The target is the bacterial cell division protein ZapA, and the binder is a nanobody.

Target sequence: MDNSTEALQTESASKEALLTIGDKSYQIASLPEDAQKLVLAIRDCEEQITSSKRRVNYLEIARRSLIQELTSRLPEDR

Starting binder, numbered straight along the chain: EVQLVESGGGVVQPGGSLRLSCVASRIAVGDSTMAWYRQTPGNQRDWLATILTVGIIFYADSVKGRFTVSRDNAKNTVYLQMNSLRPEDTALYYCRDELFQYWGQGTLVTVSS

In silico complex, binder last:
Amino acid sequence: MDNSTEALQTESASKEALLTIGDKSYQIASLPEDAQKLVLAIRDCEEQITSSKRRVNYLEIARRSLIQELTSRLPEDR
Amino acid sequence: EVQLVESGGGVVQPGGSLRLSCVASRIAVGDSTMAWYRQTPGNQRDWLATILTVGIIFYADSVKGRFTVSRDNAKNTVYLQMNSLRPEDTALYYCRDELFQYWGQGTLVTVSS
């Protein structure tokens, strides 16, 4: 079993009891069903945003390495 | 690279309070979803709470109403305020950066009756 998948499910809406937005708190299980579906969608959005930011970071590192490689191959000019 | 340093753990009586701190380096706490976990020997880490970059906070049922997460971007620190502590809250407490998935070293909380 993938521990990363299990950790994600531990943070799932079925484990989450309380949601705080600003200075207001809500018990998730007491929300209307369509509101509970929005909580799940927000969690999915957070996962996708986090994954995308990680990919952007990997690309930025790669681009920095490529620029360094290019610079090492440029002729010295005075 | 990213470094997370938890502090504020200690020994406290049941019903007491502690505030844990997680100071981050090489990542801004406001740019990552941050989370608190705890672990007892021989068990998996238990999720406690998560604060999103936009400030929405989720809490596990086991700690709702007793624990509060806050964030201070100027100090690059996330806090866990723990109230009404019970012996079963005895654990090693970790913060986690969800963006790069780093863990701190943990800070020990002991609630002795």
């Amino acid at each position: 079993m993938d521990n990363s998948t299990e950790a994600l499910q531990t943070e799932s809406a079925s484990k989450e009891a309380l949601l705080t937005i600003g200075d207001k708190s809500y018990q998730i299980a007491s929300l209307p069903e369509d509101a509970q579906k929005l909580v799940l969608a927000i969690r999915d959005c957070e996962e996708q945003i986090t994954s995308s930011k990680r990919r952007v970071n990997y690309l930025e590192i790669a681009r920095r390495s490529l620029i360094q490689e290019l610079t090492s191959r440029l002729p010295e000019d005075r | 690279e990213v470094q997370l340093v938890e502090s504020g753990g200690g020994v406290v009586q049941p019903g007491g309070s502690l505030r844990l701190s997680c100071v981050a380096s090489r990542i801004a706490v406001g740019d990552s979803t941050m989370a608190w976990y705890r672990q007892t020997p021989g068990n998996q880490r238990d999720w406690l709470a998560t604060i999103l970059t936009v400030g929405i906070i989720f809490y596990a049922d086991s700690v709702k109403g007793r624990f509060t997460v806050s964030r201070d971007n100027a100090k690059n620190t996330v806090y866990l305020q723990m109230n009404s502590l019970r012996p079963e809250d005895t654990a090693l407490y970790y913060c986690r950066d969800e963006l790069f998935q780093y863990w701190g070293q943990g800070t020990l909380v002991t609630v002795s009756s």

Every structure and every outcome here is computed: what you hear about is a predicted shift in binding, and nobody has measured it.

Round 1 changes two binder loops. Ile57, in CDR2, pairs backbone to backbone with the target's Thr20. Leu99, in CDR3, packs against target Lys53, and its backbone hydrogen-bonds to Arg54. Is the Ile57Glu + Leu99Phe variant worth synthesizing if my goal is tighter binding?

Prediction: No, it probably binds worse, and the starting design stays the incumbent. The model gives no trustworthy placement for either new side chain, so new contacts can't be read. Perhaps Phe99 is too bulky for Leu99's spot, but the two substitutions can't be separated.

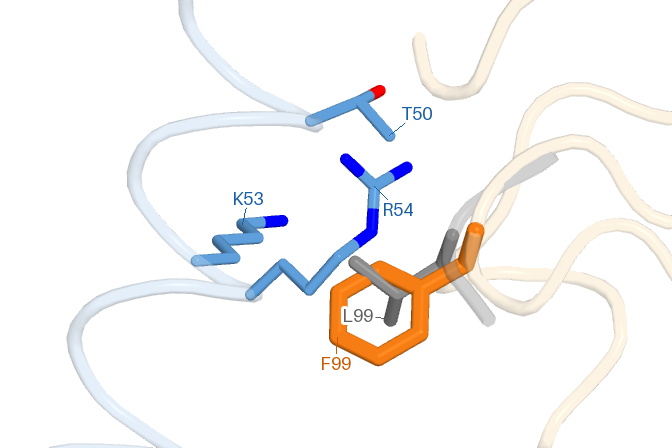
Leu99Phe in close-up, with the old side chain in gray, the new one in orange, and target residues Thr50, Lys53 and Arg54 in blue. Dashes in these pictures mark polar contacts in a single prediction; some don't hold up in repeat predictions, and the text doesn't count them.

Round 2 stays in CDR2. The binder's Ile56 packs on target Ile21, while Tyr59 pairs by backbone with Ala17 and Leu18 and rests its ring on Leu18. I'm deciding whether to order the Ile56Glu + Tyr59Phe variant. Does it bind the target better or worse than the incumbent?

Prediction: Much worse; binding drops a long way, and the incumbent stands. The new contacts are too uncertain to describe. A likely reason is that Glu56 sets a charge against greasy Ile21, though Phe59 came along too.

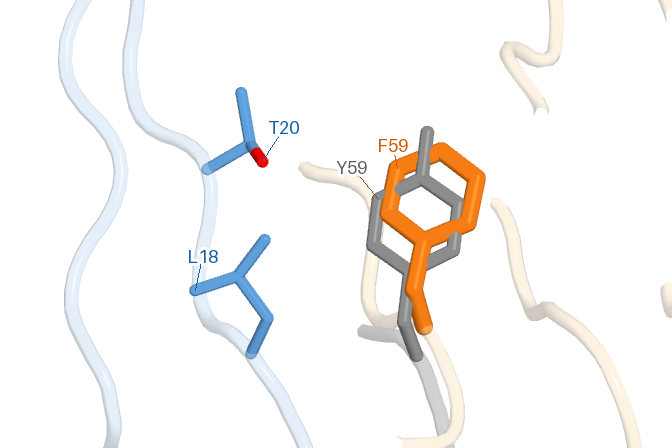
Tyr59Phe in close-up, with target residues Leu18 and Thr20.

Round 3 returns to the binder's Ile57, backbone-paired with target Thr20, and to Leu99, which packs on Lys53 and bonds to Arg54 through its backbone. So if I introduce Ile57Leu + Leu99Phe, does binding go down?

Prediction: Yes, it drops sharply, and the incumbent is unchanged. Again the model can't settle the new side chains. Leu57 is as greasy as Ile57, so suspicion leans toward the larger Phe99, present in round 1 as well. That is a hint, not proof.

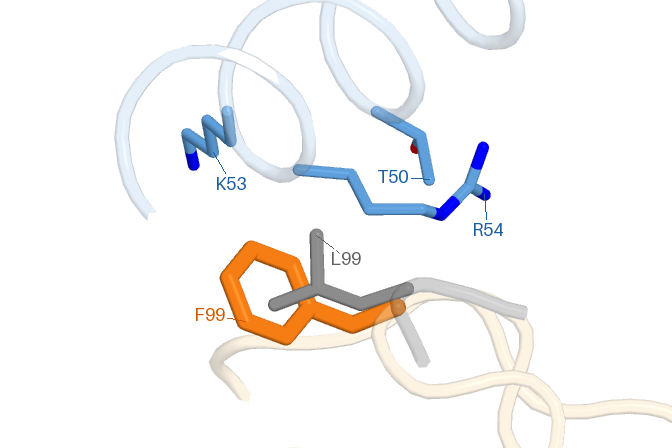
Leu99Phe in close-up, with target residues Thr50, Lys53 and Arg54.

Round 4 pairs two CDR2 positions. The binder's Leu52 packs on target Glu46, and Ile57 makes its backbone bond with Thr20. Does Leu52Met + Ile57Lys make the binder–target association less stable?

Prediction: No, stability is about the same, and the incumbent is kept. Met52 still packs on Glu46 and adds Ile42; Lys57 keeps the backbone bond and also packs on Thr20. Since the bond at 57 belongs to the backbone, a change of side chain can plausibly leave it intact.

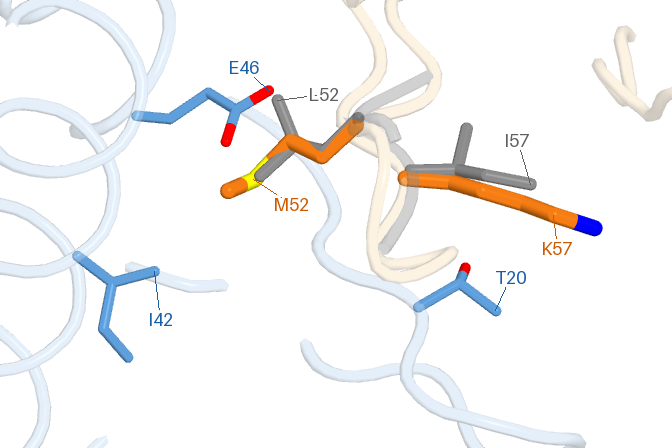
Ile57Lys and Leu52Met in close-up, with target residues Thr20, Ile42 and Glu46.

Round 5 tries another side chain at binder position 57, where Ile57 pairs with Thr20, and adds a change in CDR3, where Phe100 packs on target Asn57. Is the Ile57Tyr + Phe100Val variant worth synthesizing if I want tighter binding?

Prediction: No, it probably binds far worse, so the incumbent remains. Neither new residue has a dependable position in the model. Val100 is smaller than Phe100 and has no ring, which may cost contact with Asn57, but Tyr57 could equally be to blame.

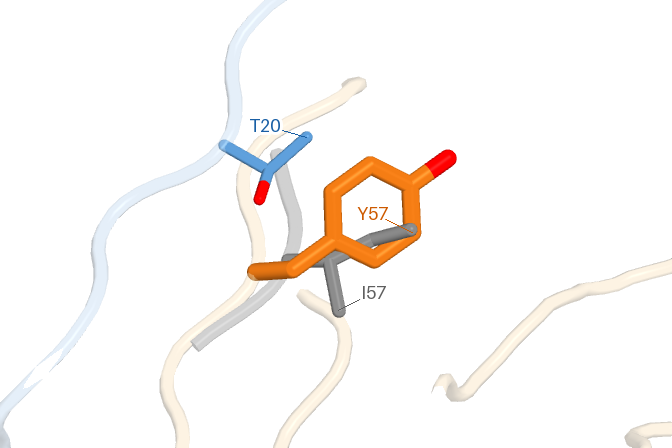
Ile57Tyr in close-up, with target residue Thr20.

Round 6 looks at the binder's Asp31, in CDR1, whose backbone hydrogen-bonds to target Lys53, and at Leu99, which packs on that same lysine and reaches Arg54 through its backbone. I'm deciding whether to order Asp31Glu + Leu99Ser. Better or worse than the incumbent?

Prediction: Worse; binding drops, and the incumbent holds its place. The modelled contacts are unclear. Glu31 keeps the negative charge, whereas Ser99 is smaller and more polar than leucine, so lost packing at 99 is the likelier cause, though not an isolated one.

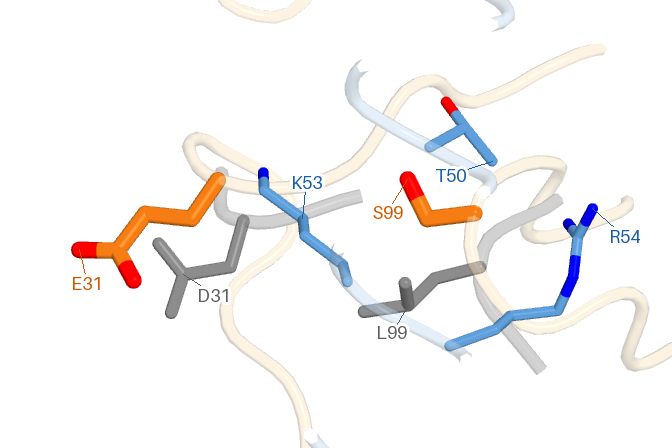
Leu99Ser and Asp31Glu in close-up, with target residues Thr50, Lys53 and Arg54.

Round 7 makes a single substitution, Tyr59Phe. The binder's Tyr59 pairs by backbone with target Ala17 and Leu18 and packs on Leu18. So if I remove only that hydroxyl, does binding go down?

Prediction: No, it holds steady, and the incumbent stays as it is. Phe59 keeps every one of those contacts, so the hydroxyl probably does little here. Look back at round 2: with Tyr59Phe neutral on its own, Ile56Glu becomes the stronger suspect there.

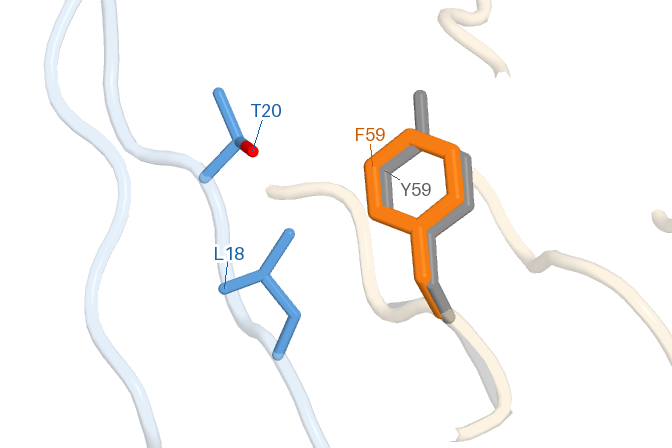
Tyr59Phe in close-up, with target residues Leu18 and Thr20.

Round 8 tests the same position with a very different residue. Tyr59 keeps its pairing with Ala17 and Leu18; the binder's Thr53, also in CDR2, only grazes target Lys53. Does Thr53Ile + Tyr59Pro make the association less stable?

Prediction: Yes, the association becomes less stable, and the incumbent is retained. The new contacts can't be trusted. Proline is poorly suited to backbone pairing, which is probably what hurts at 59, but Ile53 is not cleared.

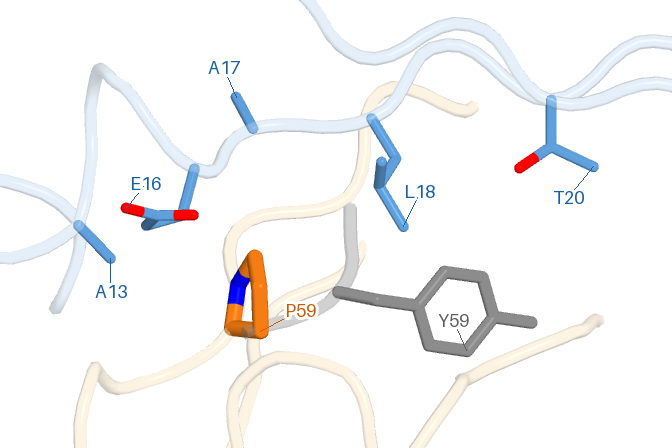
Tyr59Pro in close-up, with target residues Ala13, Glu16, Ala17, Leu18 and Thr20.

Round 9 combines the binder's Gly55, a CDR2 residue that comes just within reach of target Thr20, with Phe100, which packs on Asn57. Is Gly55Asn + Phe100Val worth synthesizing if my goal is tighter binding?

Prediction: No, it probably binds worse, and the incumbent carries on. The model leaves both new side chains unresolved. Phe100Val also featured in round 5, so its smaller side chain is a reasonable suspect, but it has not been tried alone.

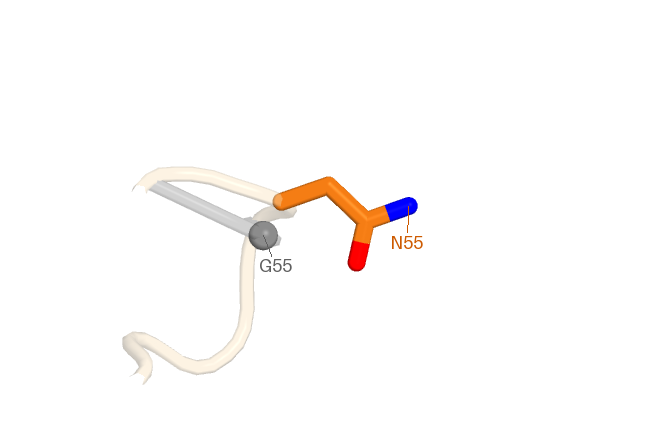
Gly55Asn in close-up, with no target residue close enough to be drawn.

Round 10 reaches the binder's Thr33, in CDR1, which hydrogen-bonds to target Glu46, and Gln101, in CDR3, which skims Arg54. I'm deciding whether to order Thr33Leu + Gln101Asn. Does it bind better or worse than the incumbent?

Prediction: Much worse; binding falls heavily, and the incumbent is untouched. No reliable new contacts emerge. Leucine's side chain can't hydrogen-bond, so the link to Glu46 is likely lost, although Asn101 may share the blame.

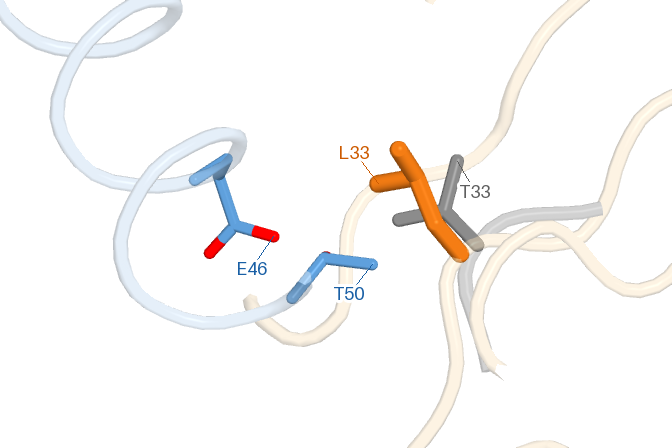
Thr33Leu in close-up, with target residues Glu46 and Thr50.

Round 11 brings back Lys57, replacing the isoleucine that pairs with Thr20, together with a change at the binder's Ser32, a CDR1 residue with no lasting contact to the target. So if I introduce Ser32His + Ile57Lys, does binding go down?

Prediction: Yes, it drops a great deal, and the incumbent survives. The modelled contacts are not firm enough to interpret. Lys57 came at no net cost beside Met52 in round 4, so the bulkier His32 looks more suspicious, with the caveat that the partners differ.

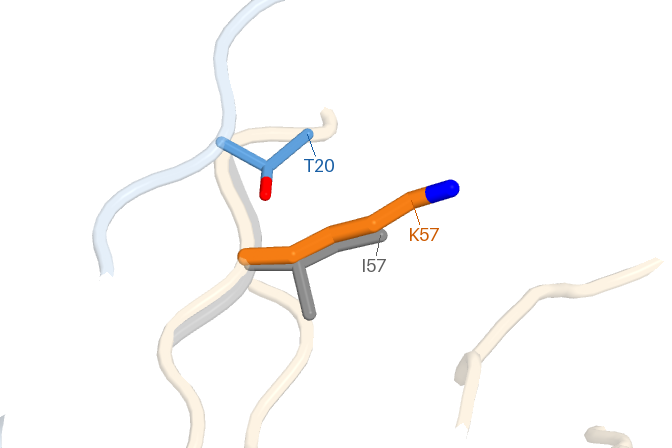
Ile57Lys in close-up, with target residue Thr20.

Round 12 changes two contact residues: the binder's Tyr59, which pairs with Ala17 and Leu18 and packs on Leu18, and Leu99, which packs on Lys53 and bonds to Arg54 by its backbone. Does Tyr59Leu + Leu99Gln make the association less stable?

Prediction: Yes, it becomes less stable, and the incumbent is kept. The model can't place the replacements with confidence. Polar Gln99 probably packs less well than leucine, but Leu59 gives up an aromatic ring at the same time.

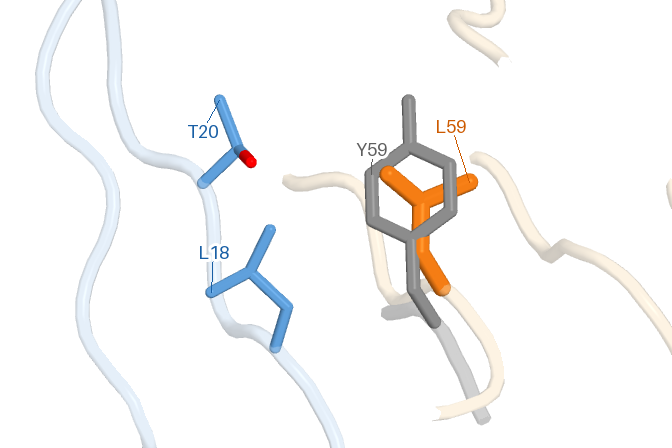
Tyr59Leu in close-up, with target residues Leu18 and Thr20.

Round 13 is a lone substitution, Phe100Asp, in CDR3. The binder's Phe100 packs on target Asn57. Is this variant worth synthesizing if I want tighter binding?

Prediction: Yes, likely worth it; binding improves, and Phe100Asp is carried forward in the new incumbent. Yet Asp100 itself makes no lasting contact. The pose shifts: Thr33 now packs on Glu46, Trp47 on Ala17 and Leu52 on Arg43, while Asp31, Glu98 and Leu99 lose contacts with Lys53 or Arg54. An acid may suit this basic stretch of the target, but the contacts alone don't explain the gain.

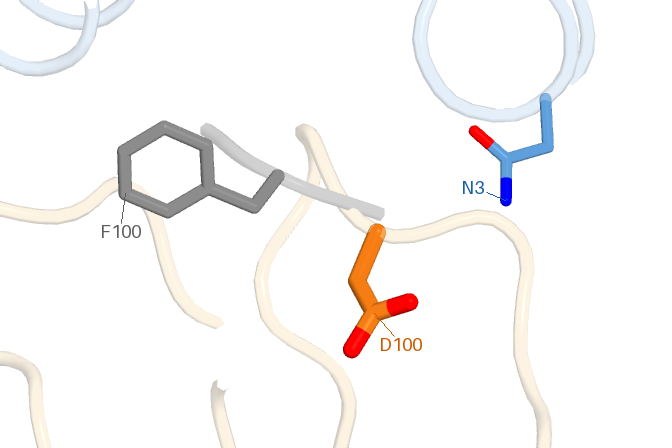
Phe100Asp in close-up, with the old binder laid onto the new pose and target residue Asn3 drawn.

Round 14 builds on that. The binder's Leu52 now packs on target Arg43 and Glu46, and Tyr59 pairs with Leu18 and packs on it. I'm deciding whether to order Leu52Thr + Tyr59Asp. Better or worse than the incumbent?

Prediction: Much worse; binding drops steeply, and the incumbent stays. Thr52 keeps Glu46 but loses Arg43; Asp59 pairs with Ala17 and Leu18 but no longer packs on Leu18. Smaller, more polar side chains probably cover less greasy surface, though the two can't be told apart.

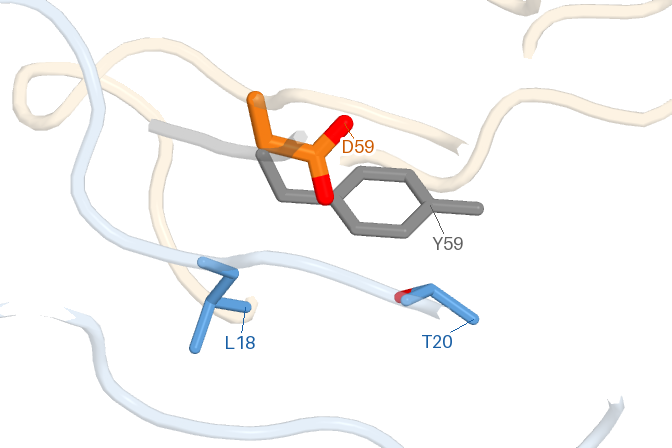
Tyr59Asp in close-up, with target residues Leu18 and Thr20.

Round 15 isolates the binder's Leu99, which in this pose packs on target Thr50, Ser51 and Arg54. So if I introduce Leu99Val alone, does binding go down?

Prediction: Yes, it drops, and the incumbent is unchanged. Val99 packs on Thr50 and Lys53 and regains a backbone bond to Arg54, but the pose moves: Leu52 loses Arg43, and Thr53 loses its backbone bond to Glu46. Valine's smaller size may be what lets the loop resettle less favorably.

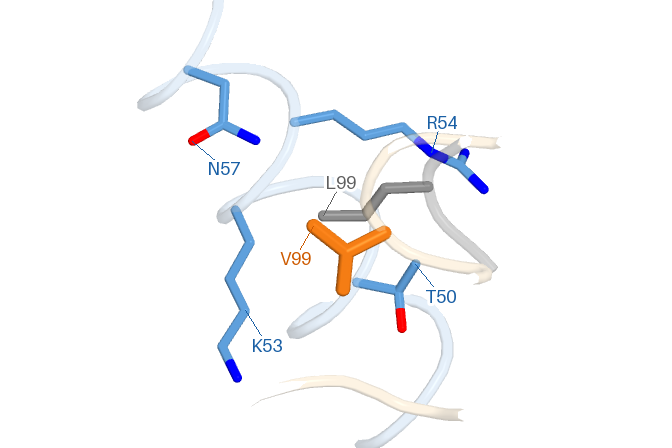
Leu99Val in close-up, with the old binder laid onto the new pose and target residues Thr50, Lys53, Arg54 and Asn57.

Round 16 takes two CDR3 residues with little to lose on paper: the binder's Glu98 has no lasting contact, and Gln101 merely brushes target Asn3. Does Glu98Ile + Gln101Asn make the association less stable?

Prediction: Yes, much less stable, and the incumbent remains. New contacts are unreadable. Ile98 removes a negative charge from a loop facing Lys53 and Arg54, a plausible cost, but Asn101 also changed.

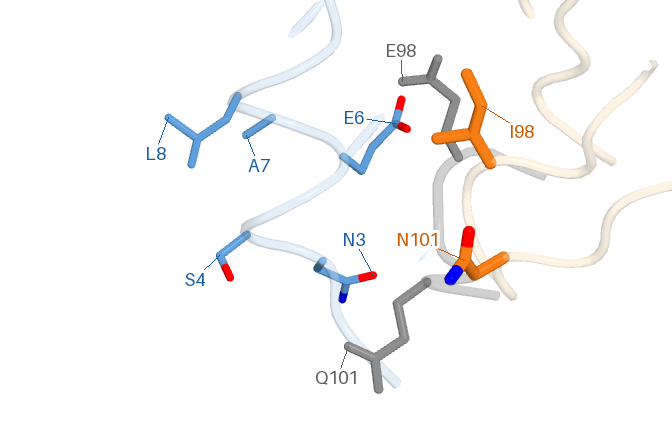
Glu98Ile and Gln101Asn in close-up, with target residues Asn3, Ser4, Glu6, Ala7 and Leu8.

Round 17 goes back to CDR2. The binder's Thr53 now hydrogen-bonds to target Glu46 through both backbone and side chain and packs on it; Ile57 still pairs with Thr20. Is Thr53Ser + Ile57Lys worth synthesizing for tighter binding?

Prediction: Yes, likely worth it; binding improves, and both substitutions join the incumbent. Ser53 keeps both hydrogen bonds, and Lys57 keeps its backbone bond. In the shifted pose, Asp31 forms a salt bridge with Lys53 and Ile27 packs on Arg54. That opposite-charge pairing probably helps, but neither substitution earns sole credit.

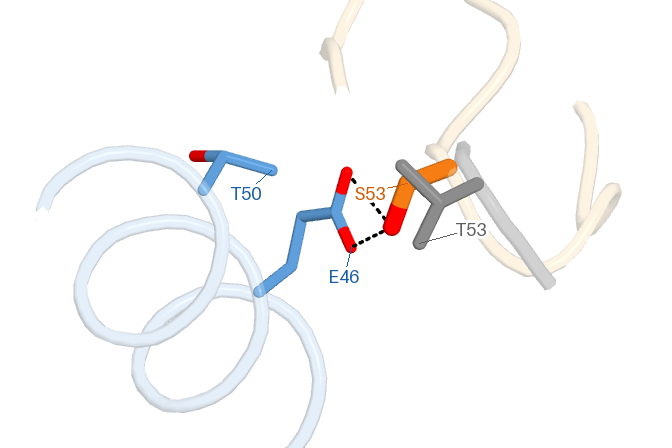
Thr53Ser in close-up, with target residues Glu46 and Thr50.

Round 18 revisits two familiar positions. The binder's Tyr59 pairs with Ala17 and Leu18 and packs on Leu18; Leu99 packs on Thr50, Ser51 and Arg54. I'm deciding whether to order Tyr59Glu + Leu99Val. Better or worse than the incumbent?

Prediction: Better; binding improves, and both substitutions are carried forward. Oddly, contacts thin out at the changed sites: Glu59 pairs only with Leu18, and Val99 packs on Thr50 and Arg54. Elsewhere, Lys57 packs on Thr20 and Asp61 gains a backbone pairing with Glu16, which may compensate. Leu99Val alone lost in round 15, but against a different incumbent, so the benefit depends on context or on its partner.

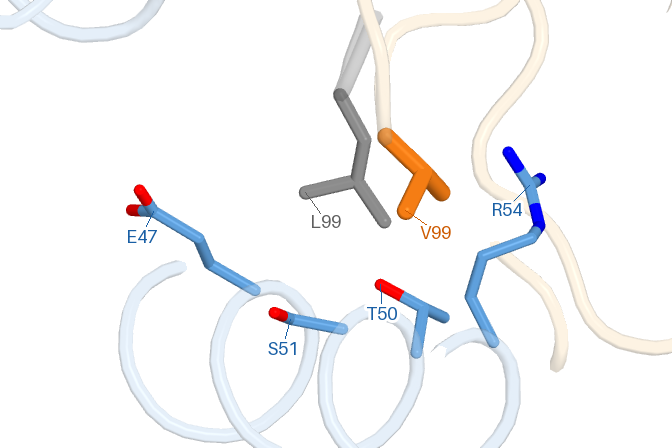
Leu99Val in close-up, with target residues Glu47, Thr50, Ser51 and Arg54.

Round 19 restores tyrosine at binder position 59, where Glu59 pairs with Leu18, and puts a long, positive side chain at 99, where Val99 packs on Thr50 and Arg54. So if I introduce Glu59Tyr + Val99Arg, does binding go down?

Prediction: Yes, it drops severely, and the incumbent stands. Tyr59 packs on Leu18 again, and Arg99 gains a salt bridge to Glu47 and a hydrogen bond to Ser51. But packing on Arg54 is gone, as is Asp100's hydrogen bond to Tyr58. Putting a positive charge near Lys53 and Arg54 is the likely fault, though Tyr59 changed too.

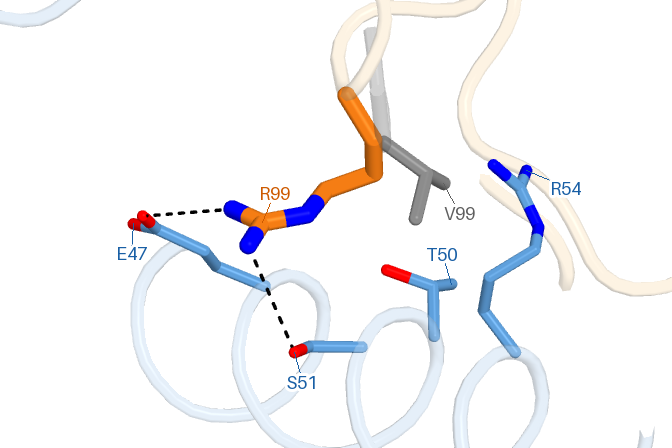
Val99Arg in close-up, with target residues Glu47, Thr50, Ser51 and Arg54.

The overall best is therefore the incumbent from round 18, carrying Thr53Ser + Ile57Lys + Tyr59Glu + Leu99Val + Phe100Asp. It is predicted to bind far better than the start, with moderate confidence in its modelled interface.

Final binder: EVQLVESGGGVVQPGGSLRLSCVASRIAVGDSTMAWYRQTPGNQRDWLATILSVGIKFEADSVKGRFTVSRDNAKNTVYLQMNSLRPEDTALYYCRDEVDQYWGQGTLVTVSS

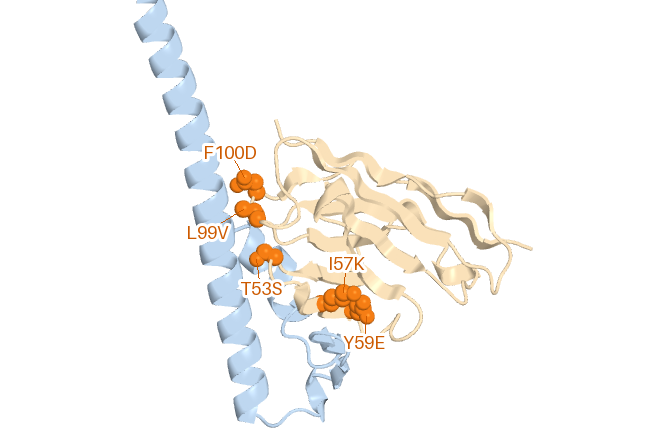
The whole final complex, with the target in pale blue, the binder in pale orange, and the side chains that differ from the start as orange spheres.

So what does this target want from a binder? The predictions favor negative charge facing its basic Lys53 and Arg54. In the final model Asp31 bridges Lys53, while Asp97 and Asp100 bridge Arg54. Only Phe100Asp was tested alone, so it is the best-supported acid; avoid adding positive charge at 99, where a compact greasy residue, leucine or valine depending on context, fares best.

Around target Glu46, they favor small hydroxyl side chains at 33 and 53, with a greasy residue at 52 packing alongside. At 56, keep a greasy side chain for Ile21 and avoid charge. Phe58 covers Leu19, Ile28 and Val39, but no round tested it.

Positions 57 and 59 work largely through backbone pairing with Thr20 and Leu18. Lysine at 57 does well in some company, and 59 accepts phenylalanine alone or glutamate beside Val99; proline there looks unwise. Most other warnings come from paired substitutions, so treat them as leads, not rules.